## The starting design

The starting design is an 81-residue minibinder with four helices, set against a polymerase nucleotidyl transferase domain-containing protein from the Terrabacteria group.

Target sequence, possibly a single domain of that protein: MNTVNNNILEYITDKYAPICVILYGSYADGSNDPDSDFDALAVTASGKPYHDTSIIDGVRLDLFVYPAAHFEGGTDWEEIVQIYHGRVALDRDGFGKRLMAGVKEYVDNLPGKSPEDIAAGLGWCEKMLARAGRGDPEGRFRWHWLLIDSLEIYFDALGERYWGPKKALLRMEREHPRALELYSAALGSLDYEALERWIEYIRTVST

Starting binder sequence: MREDLFDALLRVRALEDAIPSEPLLYAFYRALRKVKDKFRKTGDFDEFVEDLEEFLSKMRAAYEAWKSGDPRYDELIKLVR

Predicted complex (target, then binder):
């Protein structure tokens, strides 16, 4: 934690007197840079939902504030799914710990896609692969479109949630290095065989 | 490629790049995947373009509400989801 984090947390505690504060995004995992927003969720004893985008010490807040009553009668876990990757910075009576546990259970128990849906995604990849083989600008566009969308289709085949390209690539680096090797080769070149190997790999994971 | 589809796909990417907020991006990805999954099963290009335009309209409204601190953000983002 740096001085900027402490000042922002002090601002949050002074203004909202929160029951808990959960950090996520780049400030939670230490990957922040000077242009990063400070991403947090705060729970208060009372009030209404509020979104605070104030600038504190040159850093833009992306703070979502919810009263505790917002979560009574059942929690919409998808609404706060971003905290799955977060950490608790402040916690009164375990409220933040319980939210973190609830989101983890929600995400970890989401059903995977049906075999039919996985097959449709793979079928689409195969059709796009054939079209990407053209040597004209439209073929090049379809090549890049296939690269972008096939990443999420790979995660469907794995039965793992796709959190966007940044988190997907980090996950692959840690847990799926063979997949990252193949995807990186396809991503870094205009080599049709590298693209073919990547799409074939998704097929092997799907069966 | 149809001009309307090409335009919609470029605007999808432009909006993704413009959104700095993780809650909005996760809603963006989830909603867009529903649109893409439907298309991959049906192959219906007219429906796909229509769905992309509806997604873009809803997502833009939620993004603008987030950006301006509009209290309607909560209801607008639920329409995306």
């Amino acid at each position: 934690m740096n001085t900027v984090n402490n000042n922002i947390l002090e601002y949050i505690t002074d203004k909202y007197a929160p029951i808990c504060v959960i950090l996520y995004g780049s400030y939670a995992d230490g990957s922040n840079d000077p242009d990063s927003d400070f991403d947090a969720l705060a729970v208060t004893a009372s009030g209404k939902p509020y979104h605070d985008t104030s600038i504190i010490d040159g850093v833009r807040l992306d703070l979502f504030v919810y009263p505790a009553a917002h979560f009574e009668g059942g929690t919409d876990w998808e609404e706060i799914v971003q905290i799955y990757h977060g950490r608790v910075a402040l916690d009164r009576d375990g409220f933040g710990k319980r939210l973190m546990a609830g989101v983890k259970e929600y995400v970890d128990n989401l059903p995977g896609k049906s075999p039919e849906d996985i097959a449709a995604g793979l079928g689409w990849c195969e059709k796009m692969l054939a079209r990407a083989g053209r040597g004209d600008p439209e073929g090049r566009f379809r090549w890049h479109w296939l690269l972008i969308d096939s990443l999420e289709i790979y995660f469907d085949a794995l039965g793992e949630r796709y959190w966007g390209p940044k988190k997907a690539l980090l996950r692959m680096e840690r847990e799926h290095p063979r997949a990252l090797e193949l995807y990186s080769a396809a991503l870094g070149s205009l080599d049709y065989e590298a693209l073919e190997r990547w799409i074939e790999y998704i097929r092997t994971v799907s069966t | 490629m149809r001009e309307d589809l090409f335009d919609a796909l470029l605007r999808v990417r432009a909006l993704e790049d413009a959104i700095p907020s993780e809650p909005l991006l996760y809603a963006f990805y989830r909603a867009l995947r529903k649109v893409k999954d439907k298309f991959r099963k049906t192959g219906d290009f007219d429906e796909f373009v229509e769905d992309l335009e509806e997604f873009l309209s809803k997502m833009r409204a939620a993004y603008e509400a987030w950006k301006s601190g509009d209290p309607r953000y909560d209801e607008l983002i639920k329409l995306v989801r």

All structures and outcomes here are computed predictions, and none has been tested by experiment.

Binder helix 2 runs along the target. Near its start, Glu22, Pro23 and Tyr26 rest on a surface that includes target Tyr24, Phe64, Gln82 and Trp163. Further along, binder Arg33, Lys36 and Arg40 face an acidic stretch formed by target Asp149, Glu152 and Asp156. The binder's N-terminus and helix 1 cover target Phe141 and Trp145, while helices 3 and 4 reach the target strands carrying His51, Asp62 and Phe64.

Each step applies one or two edits to the best design so far. Headings and edits always name binder positions.

## Step 1: Leu9 and Arg30

In terms of predicted binding, p.Leu9Met with p.Arg30Pro is a large setback from the starting design, which stays in place.

Binder Leu9 lies against target Phe141 and Trp145, whereas Met9 keeps only Phe141. Binder Pro30 still touches target Glu78 but cannot form the arginine's salt bridge. The whole pose shifts: binder Glu22 loses target Tyr24 and Lys167, and binder Tyr26 loses target Val81, although binder Tyr29 gains a hydrogen bond to target Glu152. Proline lacks the backbone NH that a helix relies on, so it may distort helix 2, but the two edits are not tested separately.

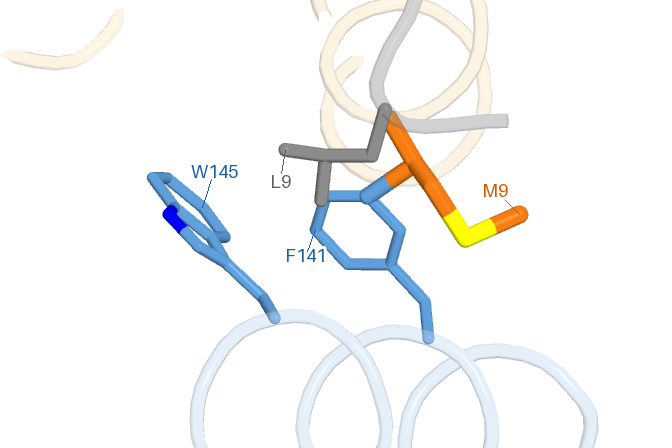
The p.Leu9Met edit beside target Phe141 and Trp145, with the old side chain in gray, the new one in orange and target residues in blue. Dashes in these pictures mark polar contacts in a single prediction; only those that persist from model to model count as bonds in the text.

## Step 2: Tyr73 and Arg81

The variant with p.Tyr73Asn and p.Arg81His is predicted to leave the binder less able to bind the target. Neither edit is kept.

The ring of binder Tyr73 rests on target Phe64, while the smaller, polar Asn73 only grazes target His51. At the binder's C-terminus, Arg81 lies against target Glu79, and His81 finds no lasting partner. Either loss could matter, and a new hydrogen bond from binder Tyr26 to target Lys167 apparently does not compensate.

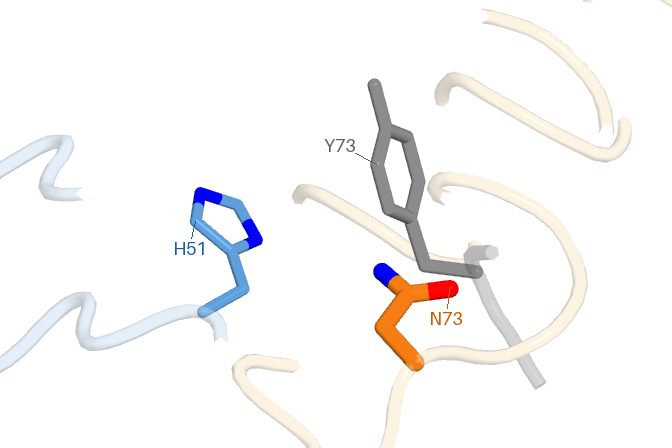
The p.Tyr73Asn edit near target His51, with the old binder superimposed on the new pose.

## Step 3: Met1

After p.Met1Val, the binder is expected to bind about as before. Met1 stays.

Binder Met1 makes a backbone hydrogen bond to target Glu138 and stretches across target Phe141, Arg142 and Trp145. The shorter valine only touches Glu138. Shedding these contacts costs little, which suggests that this terminal loop residue contributes less than its reach implies.

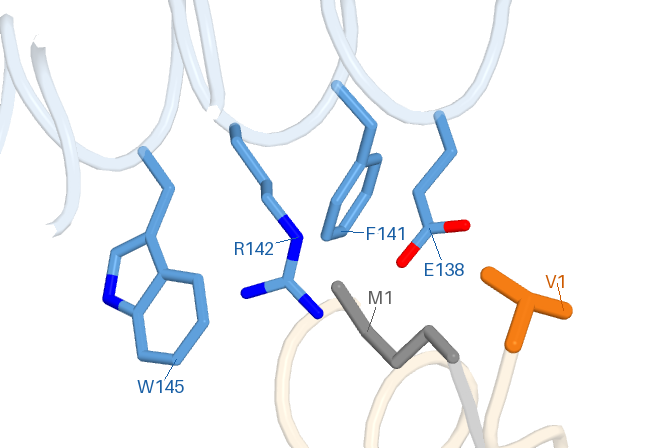
The p.Met1Val edit with target Glu138, Phe141, Arg142 and Trp145.

## Step 4: Lys41 and Tyr73

This step scores p.Lys41Ala with p.Tyr73Gly. Predicted verdict: loss. Both edits are dropped.

Binder Ala41 gives up the lysine's salt bridge to target Asp117, and binder Gly73 has no side chain to lay on target Phe64. Glycine may also loosen helix 4. Binder Asp74 now touches target Phe64, and binder Lys78 and Arg81 pair with target Glu79 and Asp76, without making up the difference. Both variants lacking Tyr73 fare worse, which points to a useful ring there, though each carries a second edit.

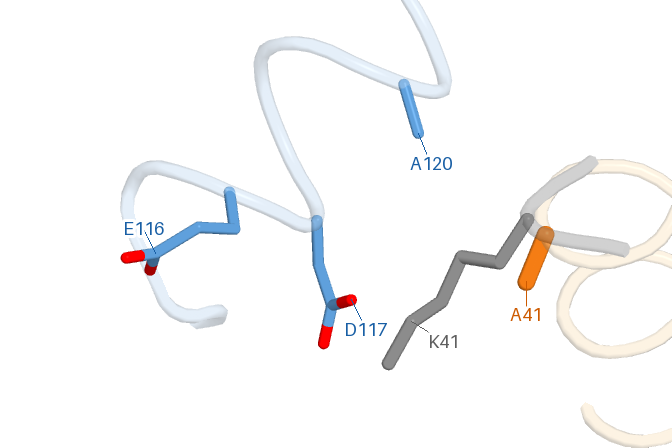
The p.Lys41Ala edit with target Glu116, Asp117 and Ala120.

## Step 5: Glu22

Predicted affinity class for p.Glu22Asn: severely compromised. Glu22 stays.

Binder Glu22 sits against target Tyr24 and forms a salt bridge with target Lys167, despite the nearby negative charge of target Asp39. With asparagine, the binder can no longer be placed reliably, so there are no new contacts to read. This single edit shows that the position is sensitive. Asparagine is both shorter and uncharged, and either difference could be responsible.

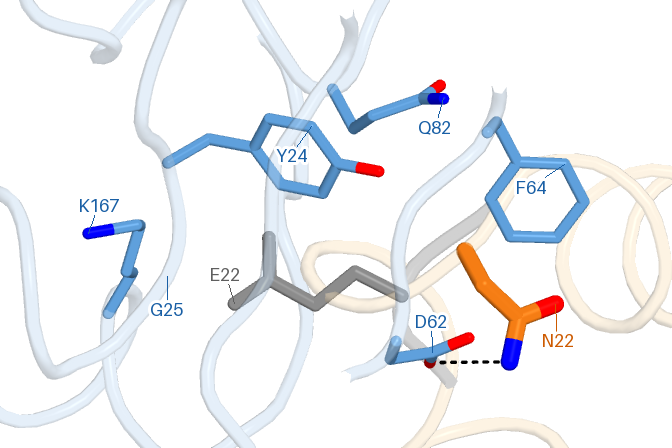
The p.Glu22Asn edit with target Tyr24, Gly25, Asp62, Phe64, Gln82 and Lys167.

## Step 6: Trp66

p.Trp66Tyr: no appreciable change in predicted binding. The best design so far keeps Trp66.

Binder Trp66 lies across target His51, Arg60, Asp62 and Phe64, hydrogen bonding to His51 and Asp62. Tyrosine covers much the same surface, keeps the bond to Asp62 and trades the one to His51 for one to Arg60. Both side chains combine a flat ring with a polar group, which may be what these target strands need.

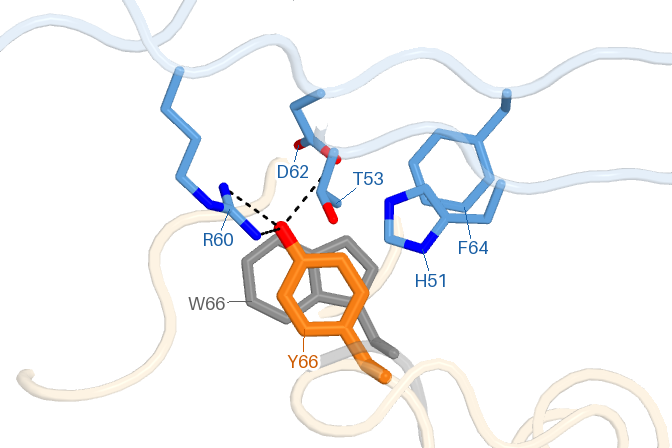
The p.Trp66Tyr edit with target His51, Thr53, Arg60, Asp62 and Phe64.

## Step 7: Phe6 and Glu22

In terms of modelled binding, p.Phe6Trp with p.Glu22Asp falls far behind the best design so far. Neither edit is carried forward.

Beforehand, binder Phe6 touches target Phe141, and binder Glu22 reaches target Tyr24 and Lys167. Afterward, the pose is too uncertain to interpret. Aspartate keeps the charge but is one methylene shorter, so together with step 5 this suggests that reach matters at position 22. The bulkier tryptophan at position 6 could also contribute.

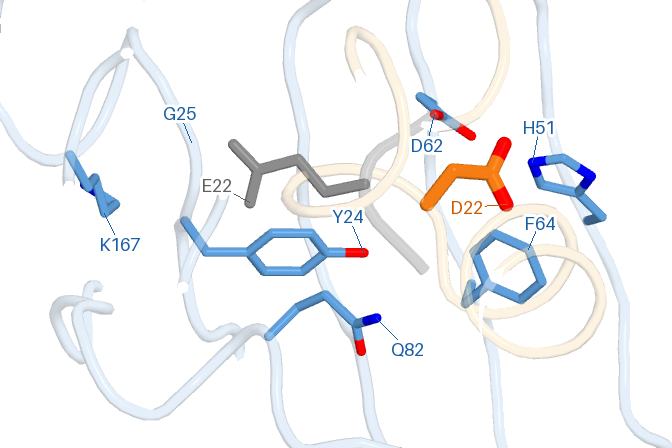
The p.Glu22Asp edit with target residues including Tyr24, Gly25, Gln82 and Lys167.

## Step 8: Arg13

The p.Arg13His variant is expected to leave the binder less able to bind the target, so Arg13 stays.

Both arginine and histidine at binder position 13 rest against target Ile148, so the contacts do not explain the loss. One possibility is that the long, positive arginine better suits this acidic region of the target than a short, mostly neutral ring.

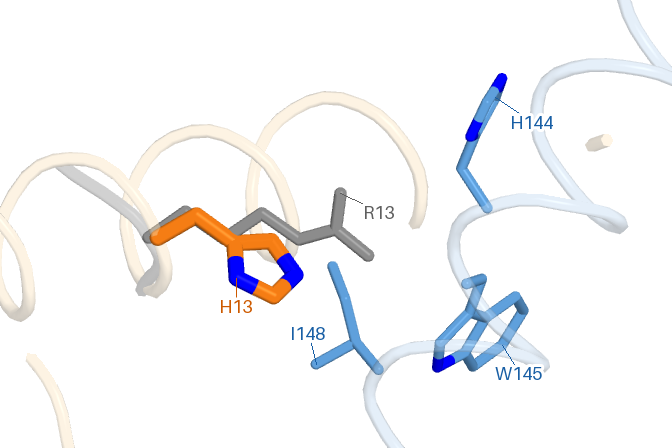
The p.Arg13His edit with target His144, Trp145 and Ile148.

## Step 9: Asp37 and Phe39

After p.Asp37Gly and p.Phe39Leu, the binder is predicted to bind much as before. The edits are not kept.

Binder Asp37 has mixed surroundings, pairing with target Lys113 while sitting near the like charge of target Asp156. Glycine removes attraction and repulsion together. Binder Leu39 settles against target Trp124, which Phe39 only brushes, and binder Leu5 gains contact with target Trp145. These effects may each be small, or they may cancel.

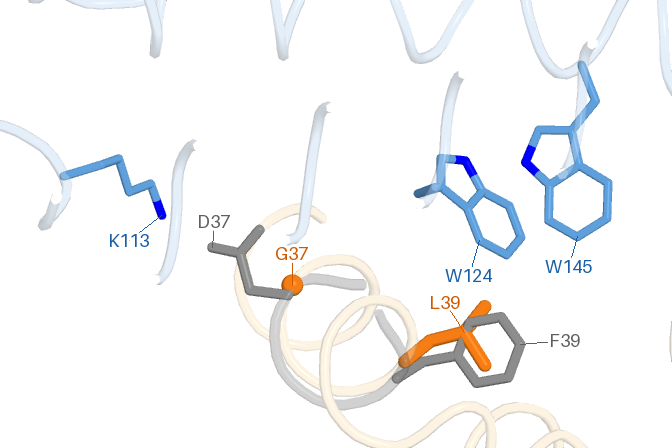
The p.Phe39Leu and p.Asp37Gly edits with target Lys113, Trp124 and Trp145.

## Step 10: Tyr26 and Lys36

This step scores p.Tyr26Arg with p.Lys36Ala. Computed verdict: a large loss. Both edits are dropped.

Binder Tyr26 fits against target Val81, Gln82 and Trp163, and binder Lys36 forms salt bridges with target Asp149 and Glu152. The variant has no dependable placement on the target. It puts a charge where a ring meets a largely nonpolar surface, and removes one where the target is acidic. Either change could plausibly unseat helix 2.

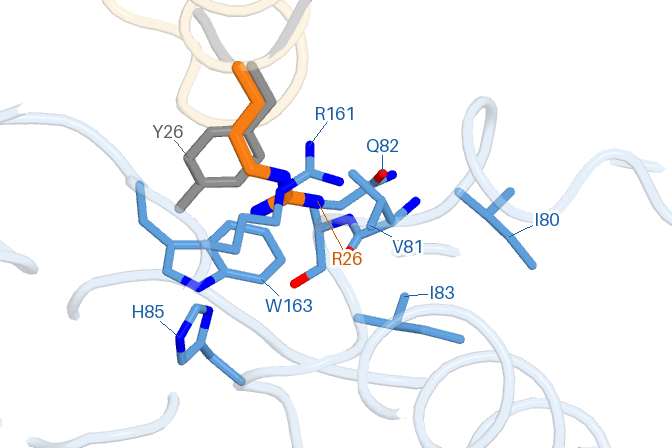
The p.Tyr26Arg edit, superimposed on the earlier design's pose, with target residues including Val81, Gln82, His85 and Trp163.

## Step 11: Pro23 and Arg33

Modelled affinity class for p.Pro23Val with p.Arg33Ile: severely compromised. The best design so far is unchanged.

Binder Pro23 nestles among target Tyr24, Phe64 and Gln82, near the start of helix 2, where proline is easily accommodated. Binder Arg33 pairs with target Glu152 and Asp156. The variant yields no trustworthy pose. Branched valine may fit the proline's niche poorly, and isoleucine offers nothing polar to its charged neighbours, but their shares of the loss cannot be separated.

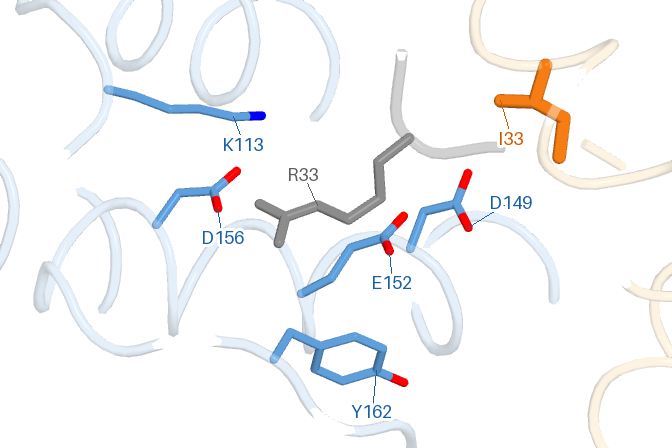
The p.Arg33Ile edit, superimposed on the earlier design's pose, with target Lys113, Asp149, Glu152, Asp156 and Tyr162.

## Step 12: Arg40

p.Arg40Tyr: a better binder by prediction. This variant becomes the best design so far.

Binder Arg40 lies on target Trp124 and Ile153 and forms salt bridges with target Asp149 and Glu152. Tyrosine keeps both nonpolar contacts, extends to target Ala120 and Gly121, and hydrogen bonds to Asp149. Those small target residues seem to leave room for a ring, and filling it appears to outweigh the lost salt bridges. Elsewhere, binder Phe39 gains contact with target Trp145, and binder Arg81 forms a salt bridge with target Glu79.

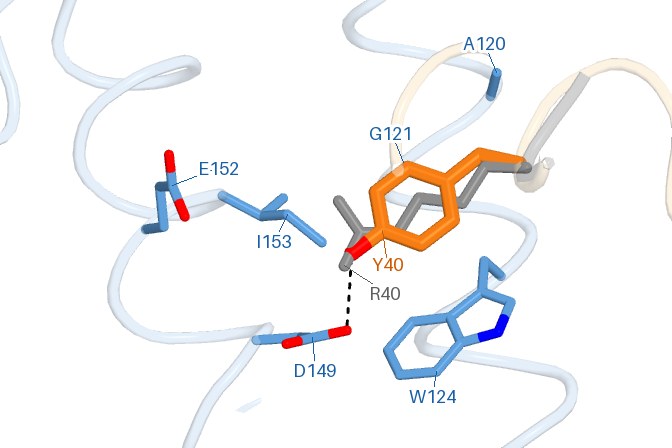
The p.Arg40Tyr edit with target Ala120, Gly121, Trp124, Asp149, Glu152 and Ile153.

## Step 13: Trp66

In terms of predicted binding, p.Trp66His is neither a gain nor a loss relative to the best design so far. That design continues with Tyr40 and Trp66.

Here binder Trp66 touches and hydrogen bonds to target His51 and Asp62. Histidine keeps the bond to Asp62 and rests on target His51 and Phe64. The bond to His51 goes, as does the salt bridge from binder Arg81 to target Glu79. Tryptophan, tyrosine and histidine all bond to Asp62, so that ability may matter more than ring size.

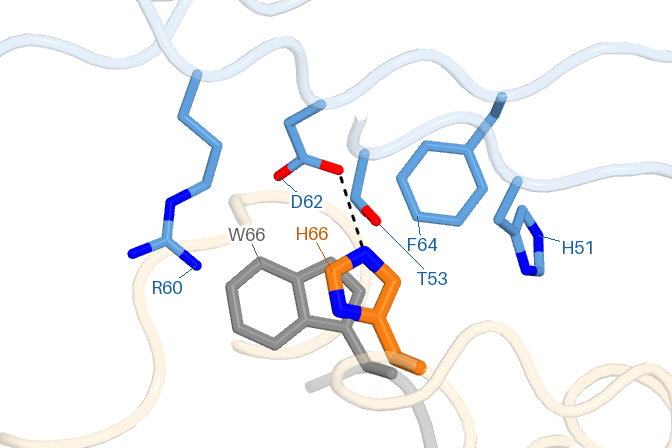
The p.Trp66His edit with target His51, Thr53, Arg60, Asp62 and Phe64.

## Step 14: Ser68 and Asp74

The variant with p.Ser68Asn and p.Asp74Phe is predicted to leave the binder better able to bind the target. Both edits join Tyr40 in the best design so far.

Binder Asp74 only skims target Pro49, whereas Phe74 lies against target Pro49, Tyr50, His51, Phe64 and Tyr66. This ring-rich patch should suit a phenyl group better than a carboxylate, which is costly to bury. Binder position 68 makes no persistent contact as either serine or asparagine, so Phe74 is the likelier source of the gain, though no variant isolates it. The salt bridge from binder Arg81 to target Glu79 is lost again and seems dispensable.

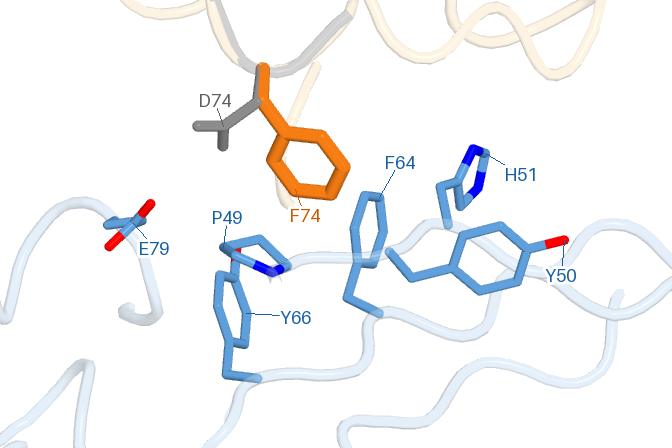
The p.Asp74Phe edit with target Pro49, Tyr50, His51, Phe64, Tyr66 and Glu79.

## Step 15: Phe6 and Arg33

After p.Phe6Val and p.Arg33Ser, the binder is expected to bind tighter. Both edits are kept.

Binder Val6 touches target Phe141, as phenylalanine does. Binder Arg33 pairs with target Glu152 and Asp156 but also presses against the positive target Lys113. Serine gives up the salt bridges, removes that repulsion and hydrogen bonds to both Lys113 and Glu152. Binder Lys36 also regains a salt bridge with target Glu152, and binder Tyr26 reaches target His85. A small, neutral, polar residue may suit this mix of charges better, although the edit at position 6 could share the credit.

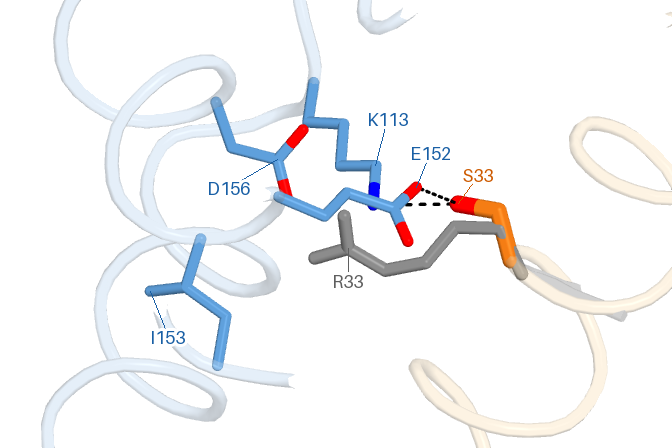
The p.Arg33Ser edit with target Lys113, Glu152, Ile153 and Asp156.

## The final design

The best design overall carries p.Phe6Val, p.Arg33Ser, p.Arg40Tyr, p.Ser68Asn and p.Asp74Phe. It ranks far above the start in predicted binding, and its interface is modelled with confidence.

Final binder sequence: MREDLVDALLRVRALEDAIPSEPLLYAFYRALSKVKDKFYKTGDFDEFVEDLEEFLSKMRAAYEAWKNGDPRYFELIKLVR

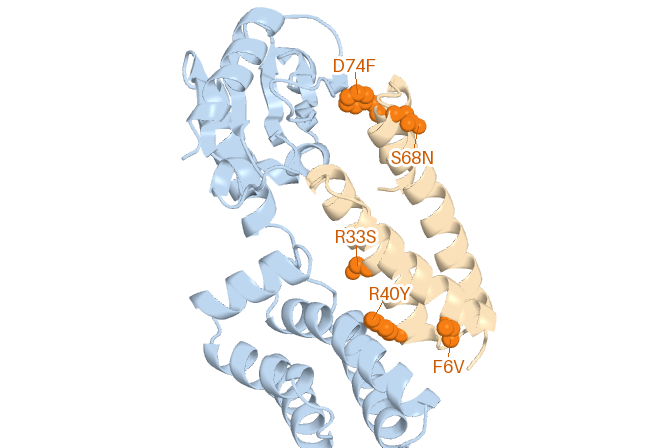
The whole final complex, with the target in pale blue, the binder in pale orange and side chains that differ from the start as orange spheres.

## What this target wants from a binder

The predictions favor an interface carried by binder helix 2. Its clearest requirement is glutamate at position 22, which in the final design touches target Tyr24 and hydrogen bonds to the backbone of target Gly25. Paired edits also support keeping binder Pro23 and Tyr26 for packing, and Lys36 opposite the target's acidic stretch. Binder position 40 does better with tyrosine, which offers both a ring and a hydrogen bond, and position 33 appears to suit a small polar residue.

On either side of this helix, the predictions favor covering the target's aromatic surfaces. That means rings at binder positions 73 and 74 near target Phe64, and nonpolar residues at binder positions 6 and 9 against target Phe141. Binder position 66 accepts any of the hydrogen-bonding rings tried, while position 13 prefers arginine to histidine.

They argue against shortening binder Glu22 and, less directly, against proline in the middle of helix 2, a charge at position 26 or removal of the ring at position 73. They also discourage keeping every salt bridge for its own sake, since favored variants trade several for broader packing or neutral hydrogen bonds.